# Reviewing changes to a nanobody against Acetobacter YjgF

The target is the translation initiation inhibitor YjgF from Acetobacter.

Target sequence: MVNAVQHSSSPSSGVMARIERIPGGIRIVGLRSADAATQAIAEQCQSALEQGAALLDVRGYSMADVTRVVATIADAAEFPTCFPTLRHIFSHHSPSLTLMWVKSLSPESVKIELELYVEADLA

Starting nanobody, numbered sequentially along the chain: DVQLVESGGGLVQAGGSLRLSCAASGFTFSDYDMYWGRQAPGKGREWVSGIFATTGMKYYADSVKGRFTISRDNAKNTLYLQMNNLKPEDTALYYCAREKGEYDPNFYWGQGTQVTVSS

The two are predicted to dock like this:
Amino acid sequence: MVNAVQHSSSPSSGVMARIERIPGGIRIVGLRSADAATQAIAEQCQSALEQGAALLDVRGYSMADVTRVVATIADAAEFPTCFPTLRHIFSHHSPSLTLMWVKSLSPESVKIELELYVEADLA
Amino acid sequence: DVQLVESGGGLVQAGGSLRLSCAASGFTFSDYDMYWGRQAPGKGREWVSGIFATTGMKYYADSVKGRFTISRDNAKNTLYLQMNNLKPEDTALYYCAREKGEYDPNFYWGQGTQVTVSS
Repeated sequence: MVNAVQHSSSPSSGVMARIERIPGGIRIVGLRSADAATQAIAEQCQSALEQGAALLDVRGYSMADVTRVVATIADAAEFPTCFPTLRHIFSHHSPSLTLMWVKSLSPESVKIELELYVEADLA
Repeated sequence: DVQLVESGGGLVQAGGSLRLSCAASGFTFSDYDMYWGRQAPGKGREWVSGIFATTGMKYYADSVKGRFTISRDNAKNTLYLQMNNLKPEDTALYYCAREKGEYDPNFYWGQGTQVTVSS
């Protein structure tokens, strides 16, 4: 259910995943857990990826089409707990993965935010 | 017992290259994801790169992407980090790492190999 990207009642949260056209495909930016305040970073990562998969599916893509992932991470100490989720989700394809370390995201309960890229005509 | 032994560090001028190696023993190397981390003086440890066992998926910190290349040779139980176009900010003690367990933030770490980049 794609309404899961609605992670607060406030429209001013400004943090809703967006689908944007790019050369050769699309990207999804602003992926984050709707329930971050109650989740560790591993759960947040899983939720963000599930939302990404759902949004790709609406556009006729799947996680197998993802060519590049950017993770913006506010909890370096606990981030390694996300690796099993990343391994599992990308078990059949090897997108590039770039890690961007930040001191915090807003709100501070958000520990990870993802961008997914589908760059089909670059392969 | 898990052992990770890094080598290949040294002193190099900015713009230069080094290749780090990590010899692994005490576990079935090909079954495990492997990682490089680094620690600059007075700073916390940061992840530099990793490579997944199953798919060969690689990741890089933004600060090293395009300059560093991780690879592994499962027949030699060895992890590599090719570092090109080195910069003074790459100066650090470099460690290879393996997870202690799934969803466990703790790792087995080697002793590290020093990389010093001079201008």

None of these binders has been made or assayed, so every structure and binding effect is a prediction.

## Glu102Tyr

Changing the binder's Glu102, in CDR3, to tyrosine lowers predicted affinity. In the starting design, which serves as the template, the glutamate rests against Pro84 in a target helix. The mutant cannot be placed reliably on the target, so it is unclear whether the added bulk or the lost charge matters.

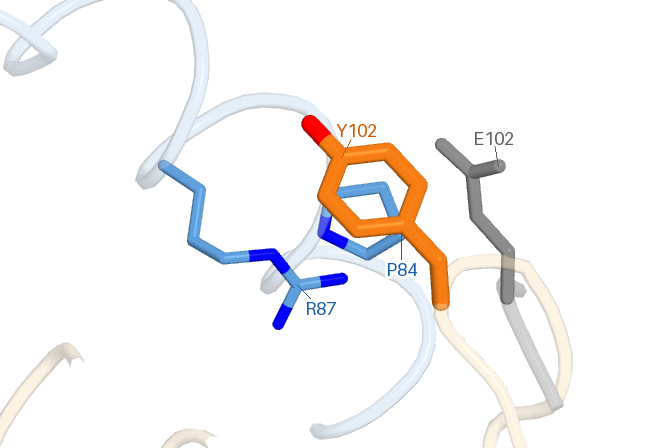
Glu102Tyr, with the old side chain in gray, the new one in orange, and target Pro84 and Arg87 in blue. Throughout, dashed lines are the polar contacts of just the one model drawn; a bond that most other predictions lack is treated as absent in the text.

## Tyr35Arg

Predicted affinity is also lower with Tyr35Arg, in CDR1. The template's tyrosine lies against target Phe83, whereas the mutant's binding mode is uncertain. A plausible cause is that arginine brings a positive charge to a hydrophobic contact, near the target's own Arg87.

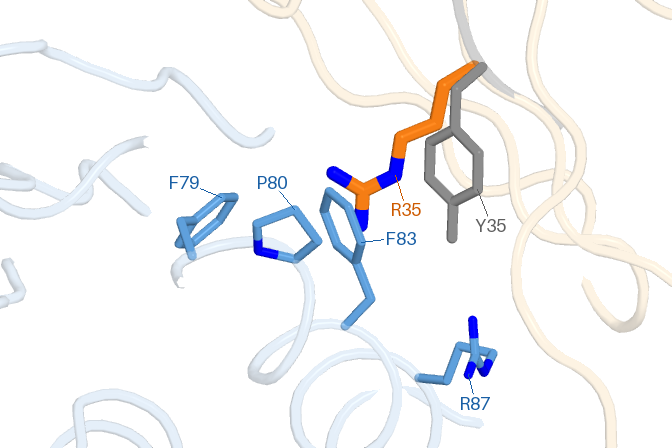
Tyr35Arg laid onto the template's pose, with target Phe79, Pro80, Phe83 and Arg87.

## Lys58Trp

The CDR2 mutant Lys58Trp has lower predicted affinity than the template. The lysine only grazes target Pro95 and Leu97, and the tryptophan version yields no dependable model of the complex. Such marginal contacts do not explain the loss.

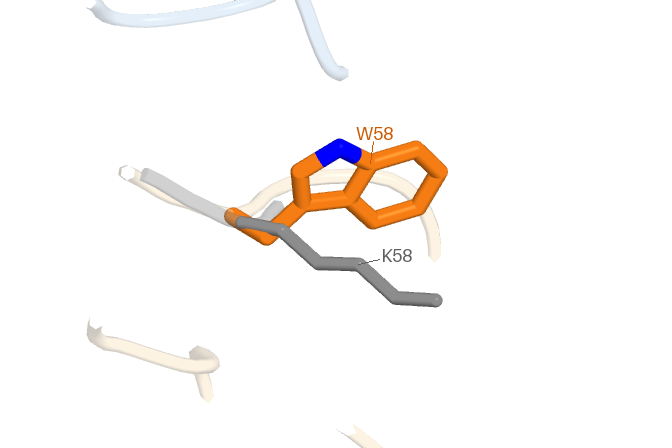
Lys58Trp laid onto the template's pose, with no target residue near enough to draw.

## Thr55Trp

Thr55Trp, also in CDR2, lowers predicted affinity. The threonine sits against Ser91 in a target loop and makes a backbone hydrogen bond to target Ser94. An indole ring may be too large to fit beside this loop, though the mutant's placement is too uncertain to show a clash.

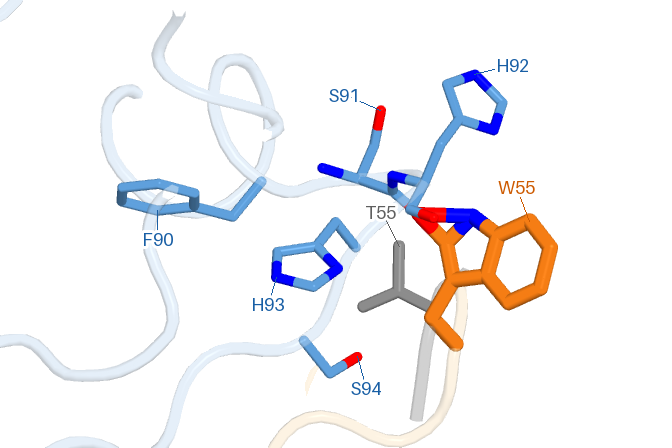
Thr55Trp beside target Phe90, Ser91, His92, His93 and Ser94.

## Met57Leu

With leucine replacing Met57 in CDR2, predicted affinity is lower. The methionine nestles among target Phe90, Ser94, Pro95 and Leu97, where a helix leads through a loop into a strand. The mutant has no well-defined position on the target. Leucine is similarly hydrophobic but shorter and branched, which suggests that shape matters here. The starting design remains the template.

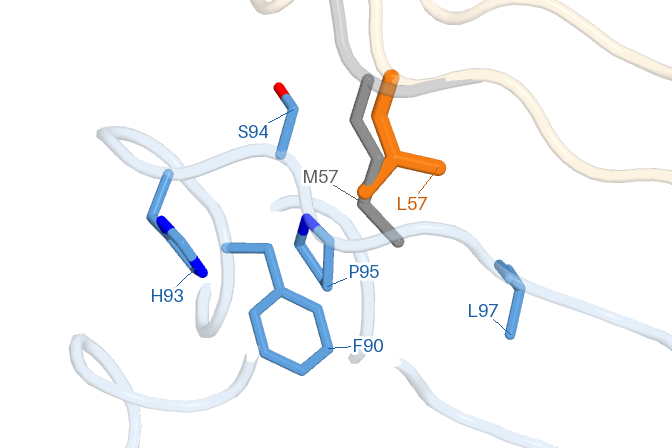
Met57Leu with target Phe90, His93, Ser94, Pro95 and Leu97.

## Tyr59Phe

Tyr59Phe, in CDR2, gives much higher predicted affinity. Both rings contact Phe83 on the target's helix and Leu97 and Leu99 on its strand. Only the hydroxyl is removed, so the likely benefit is that a polar group no longer has to shed water to enter a hydrophobic patch. The gain comes even though binder Glu102 and Tyr103 lose contact with target Pro84. This mutant becomes the template.

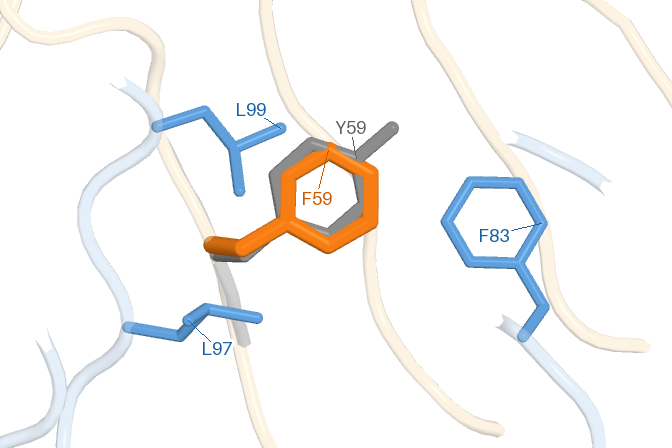
Tyr59Phe with target Phe83, Leu97 and Leu99.

## Lys58Leu

Predicted affinity is about the same after Lys58Leu in CDR2. In the current template the lysine brushes target Pro95, Ser96 and Leu97, and leucine stays just as lightly in touch with Pro95 and Leu97. Binder Tyr103 regains its contact with target Pro84, to no evident benefit. Position 58 appears to contribute little directly, and the template keeps its lysine.

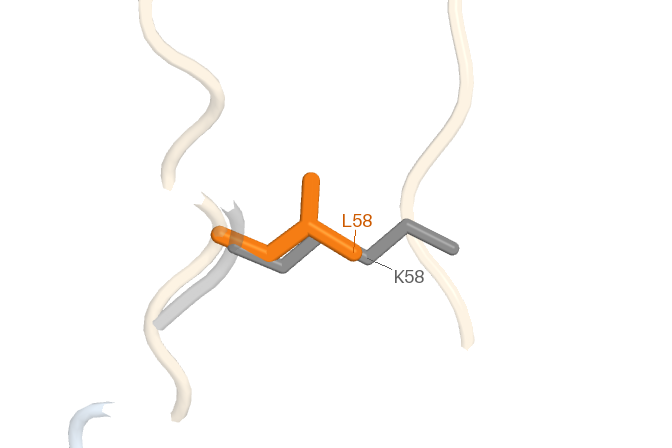
Lys58Leu, with no target residue close enough to be shown.

## Met57Ile

Met57Ile, in CDR2, makes predicted affinity much lower. Methionine's fit among target Phe90, Ser94, Pro95 and Leu97 gives way to a complex that cannot be modelled with confidence. Together with the leucine result, this points to a need for a long, flexible, unbranched side chain. Isoleucine branches right beside the backbone and may be especially awkward here. Met57 stays.

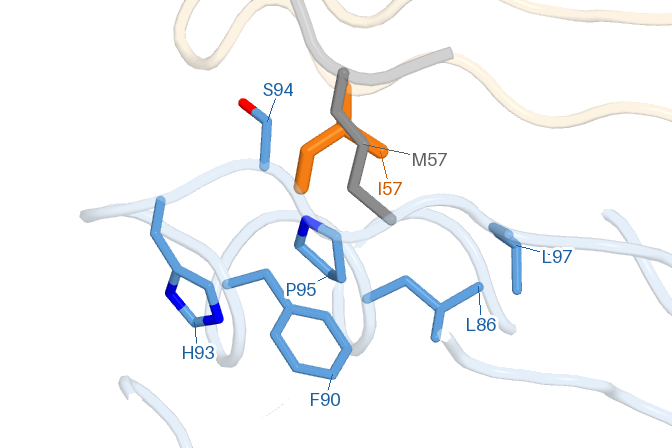
Met57Ile with target Leu86, Phe90, His93, Ser94, Pro95 and Leu97.

## Tyr35Val

Predicted affinity is higher when Tyr35 in CDR1 becomes valine. The template's tyrosine contacts target Phe83 and hydrogen-bonds to Arg87, while valine keeps only the Phe83 contact. Elsewhere in the binder, Asp33 now meets target Phe83, Trp47 hydrogen-bonds to the backbone of target Ala76, and Glu102 returns to target Pro84, although Phe107 loses touch with target Phe83.

A small nonpolar residue may let the surrounding interface settle in a way that neither tyrosine nor arginine allows. Val35 joins Phe59 in the template.

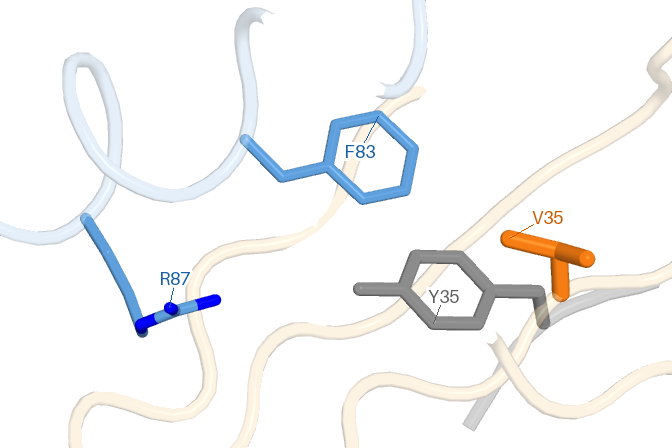
Tyr35Val with target Phe83 and Arg87.

## Glu99Pro

The CDR3 change Glu99Pro leads to higher predicted affinity. Binder Glu99 forms a salt bridge with target Arg87 in the starting design, but in the current template it only skims Arg87 and Phe83. Proline sits properly against Phe83. The change probably trades an underused charge for a nonpolar contact, and it may also stiffen the base of the loop. Pro99 is carried forward with Val35 and Phe59.

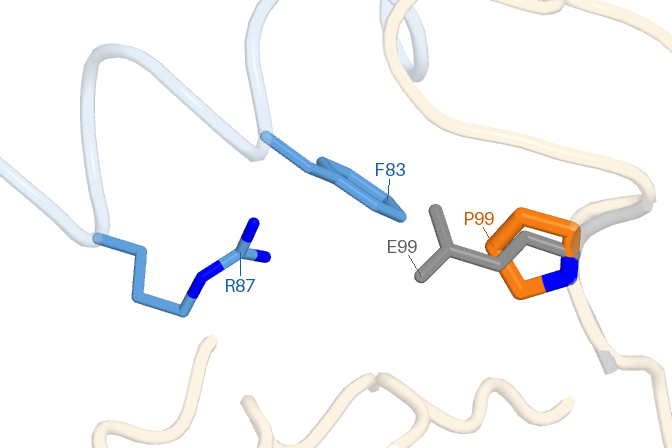
Glu99Pro with target Phe83 and Arg87.

## Phe59Val

Shrinking Phe59 in CDR2 to valine gives much lower predicted affinity. Valine still reaches target Leu97 and Leu99 but not Phe83. Binder Pro99 also loses Phe83, and the hydrogen bond from binder Trp47 to target Ala76 disappears. Hydrophobic character alone seems insufficient, with the ring needed to span the gap between strand and helix. The template is unchanged.

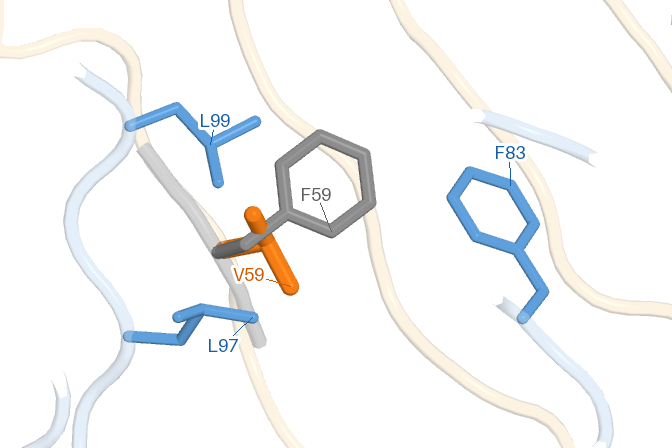
Phe59Val with target Phe83, Leu97 and Leu99.

## Glu102Asp

Glu102Asp, in CDR3, leaves predicted affinity essentially unchanged. The template's glutamate now both touches target Pro84 and forms a salt bridge with Arg87, and aspartate does the same. Either length of acidic side chain apparently serves, and Glu102 is retained.

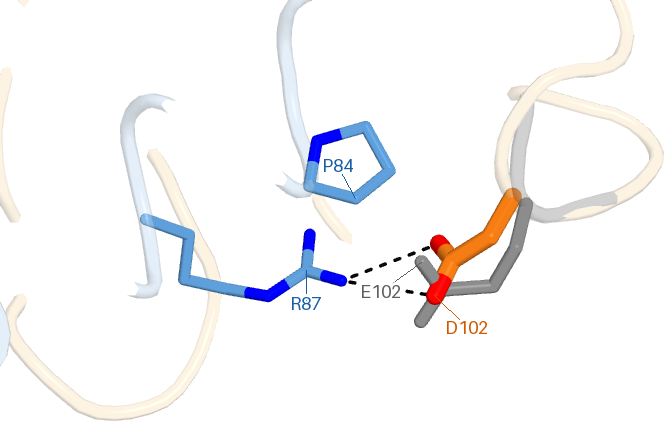
Glu102Asp with target Pro84 and Arg87.

## Phe107Val

Valine in place of Phe107 in CDR3 lowers predicted affinity. The phenylalanine leans on target Pro80, whereas valine makes no lasting contact with the target.

Contacts shift along the loop as well. Binder Pro99 picks up target Pro80, and binder Lys100 forms a salt bridge with target Glu78. Meanwhile the binder's Glu102 loses its salt bridge to Arg87, and its Tyr103 and Pro105 part from target Pro84 and Glu78, respectively. The ring may therefore help to position CDR3 as a whole, and it stays in the template.

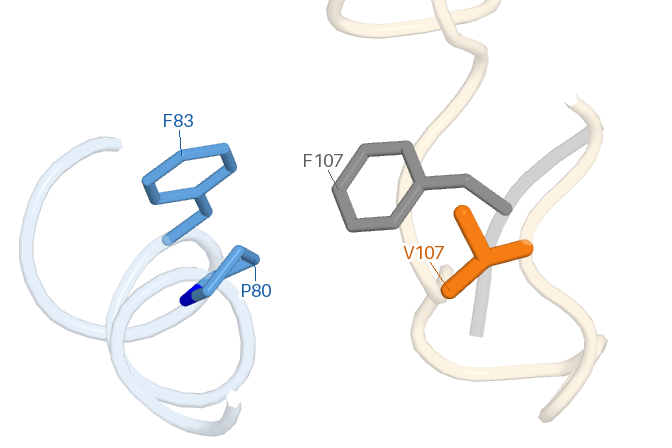
Phe107Val with target Pro80 and Phe83.

## Phe59Tyr

Predicted affinity is much lower with Phe59Tyr, which restores the original CDR2 residue. Tyrosine meets the same target residues as phenylalanine: Phe83, Leu97 and Leu99. The preference thus holds with Val35 and Pro99 present, supporting the inference that a hydroxyl is costly in this nonpolar patch. Phe59 is kept.

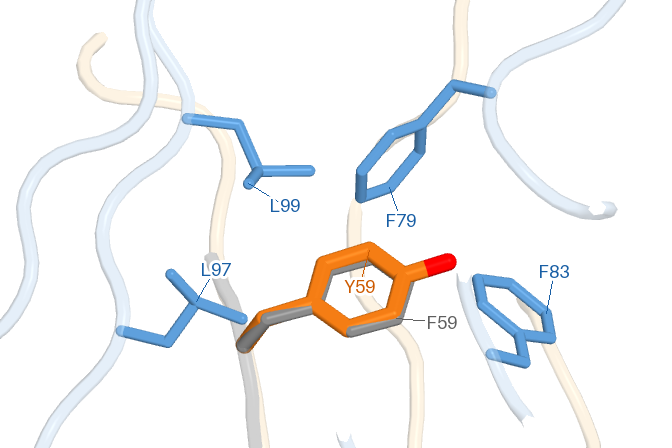
Phe59Tyr with target Phe79, Phe83, Leu97 and Leu99.

## Thr55Ser

The CDR2 mutant Thr55Ser roughly matches the template in predicted affinity. Both residues rest against target Ser91, so threonine's methyl group seems dispensable. The change is not adopted.

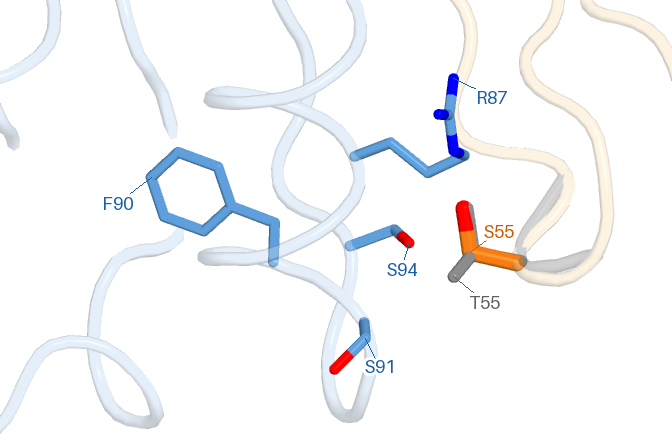
Thr55Ser with target Arg87, Phe90, Ser91 and Ser94.

## The design with Tyr35Val, Tyr59Phe and Glu99Pro

The best design combines Tyr35Val, Tyr59Phe and Glu99Pro. Its predicted affinity is much higher than that of the starting nanobody, and its interface is modelled with confidence.

Final sequence: DVQLVESGGGLVQAGGSLRLSCAASGFTFSDYDMVWGRQAPGKGREWVSGIFATTGMKFYADSVKGRFTISRDNAKNTLYLQMNNLKPEDTALYYCARPKGEYDPNFYWGQGTQVTVSS

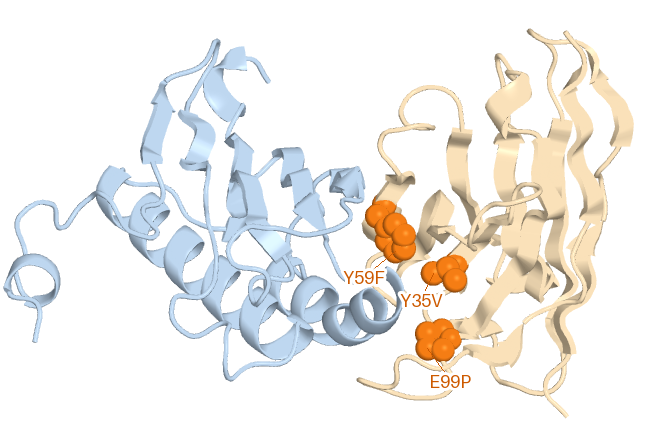
The whole final complex, with the target in pale blue, the binder in pale orange and the side chains that differ from the start as orange spheres.

## What YjgF wants from a binder

The predictions chiefly favor nonpolar side chains of the right size around target Phe83. Binder position 59 does best with phenylalanine, which links Phe83 to target Leu97 and Leu99. Valine at 35 and proline at 99 each improve on a larger, more polar residue beside Phe83. Methionine is preferred at 57, against target Phe90 and the following loop, and phenylalanine at 107, against target Pro80. Either acidic residue suits 102, near target Arg87. Threonine or serine suits 55, and lysine or leucine suits 58.

The final model also includes framework contacts. Binder Tyr60 and Asp62 pair backbone to backbone with the target strand carrying Leu97 and Leu99, and binder Trp47 lies against target Pro80 and Trp101. In the CDRs, Asp33 forms a salt bridge with target Arg87, and Phe52 covers target Phe83, Leu86 and Arg87. No mutant probes these positions, so their importance rests on the modelled structure alone.

The predictions weigh most heavily against tyrosine or valine at 59 and isoleucine at 57. They also disfavor leucine at 57, arginine at 35, tryptophan at 55 or 58, tyrosine at 102 and valine at 107.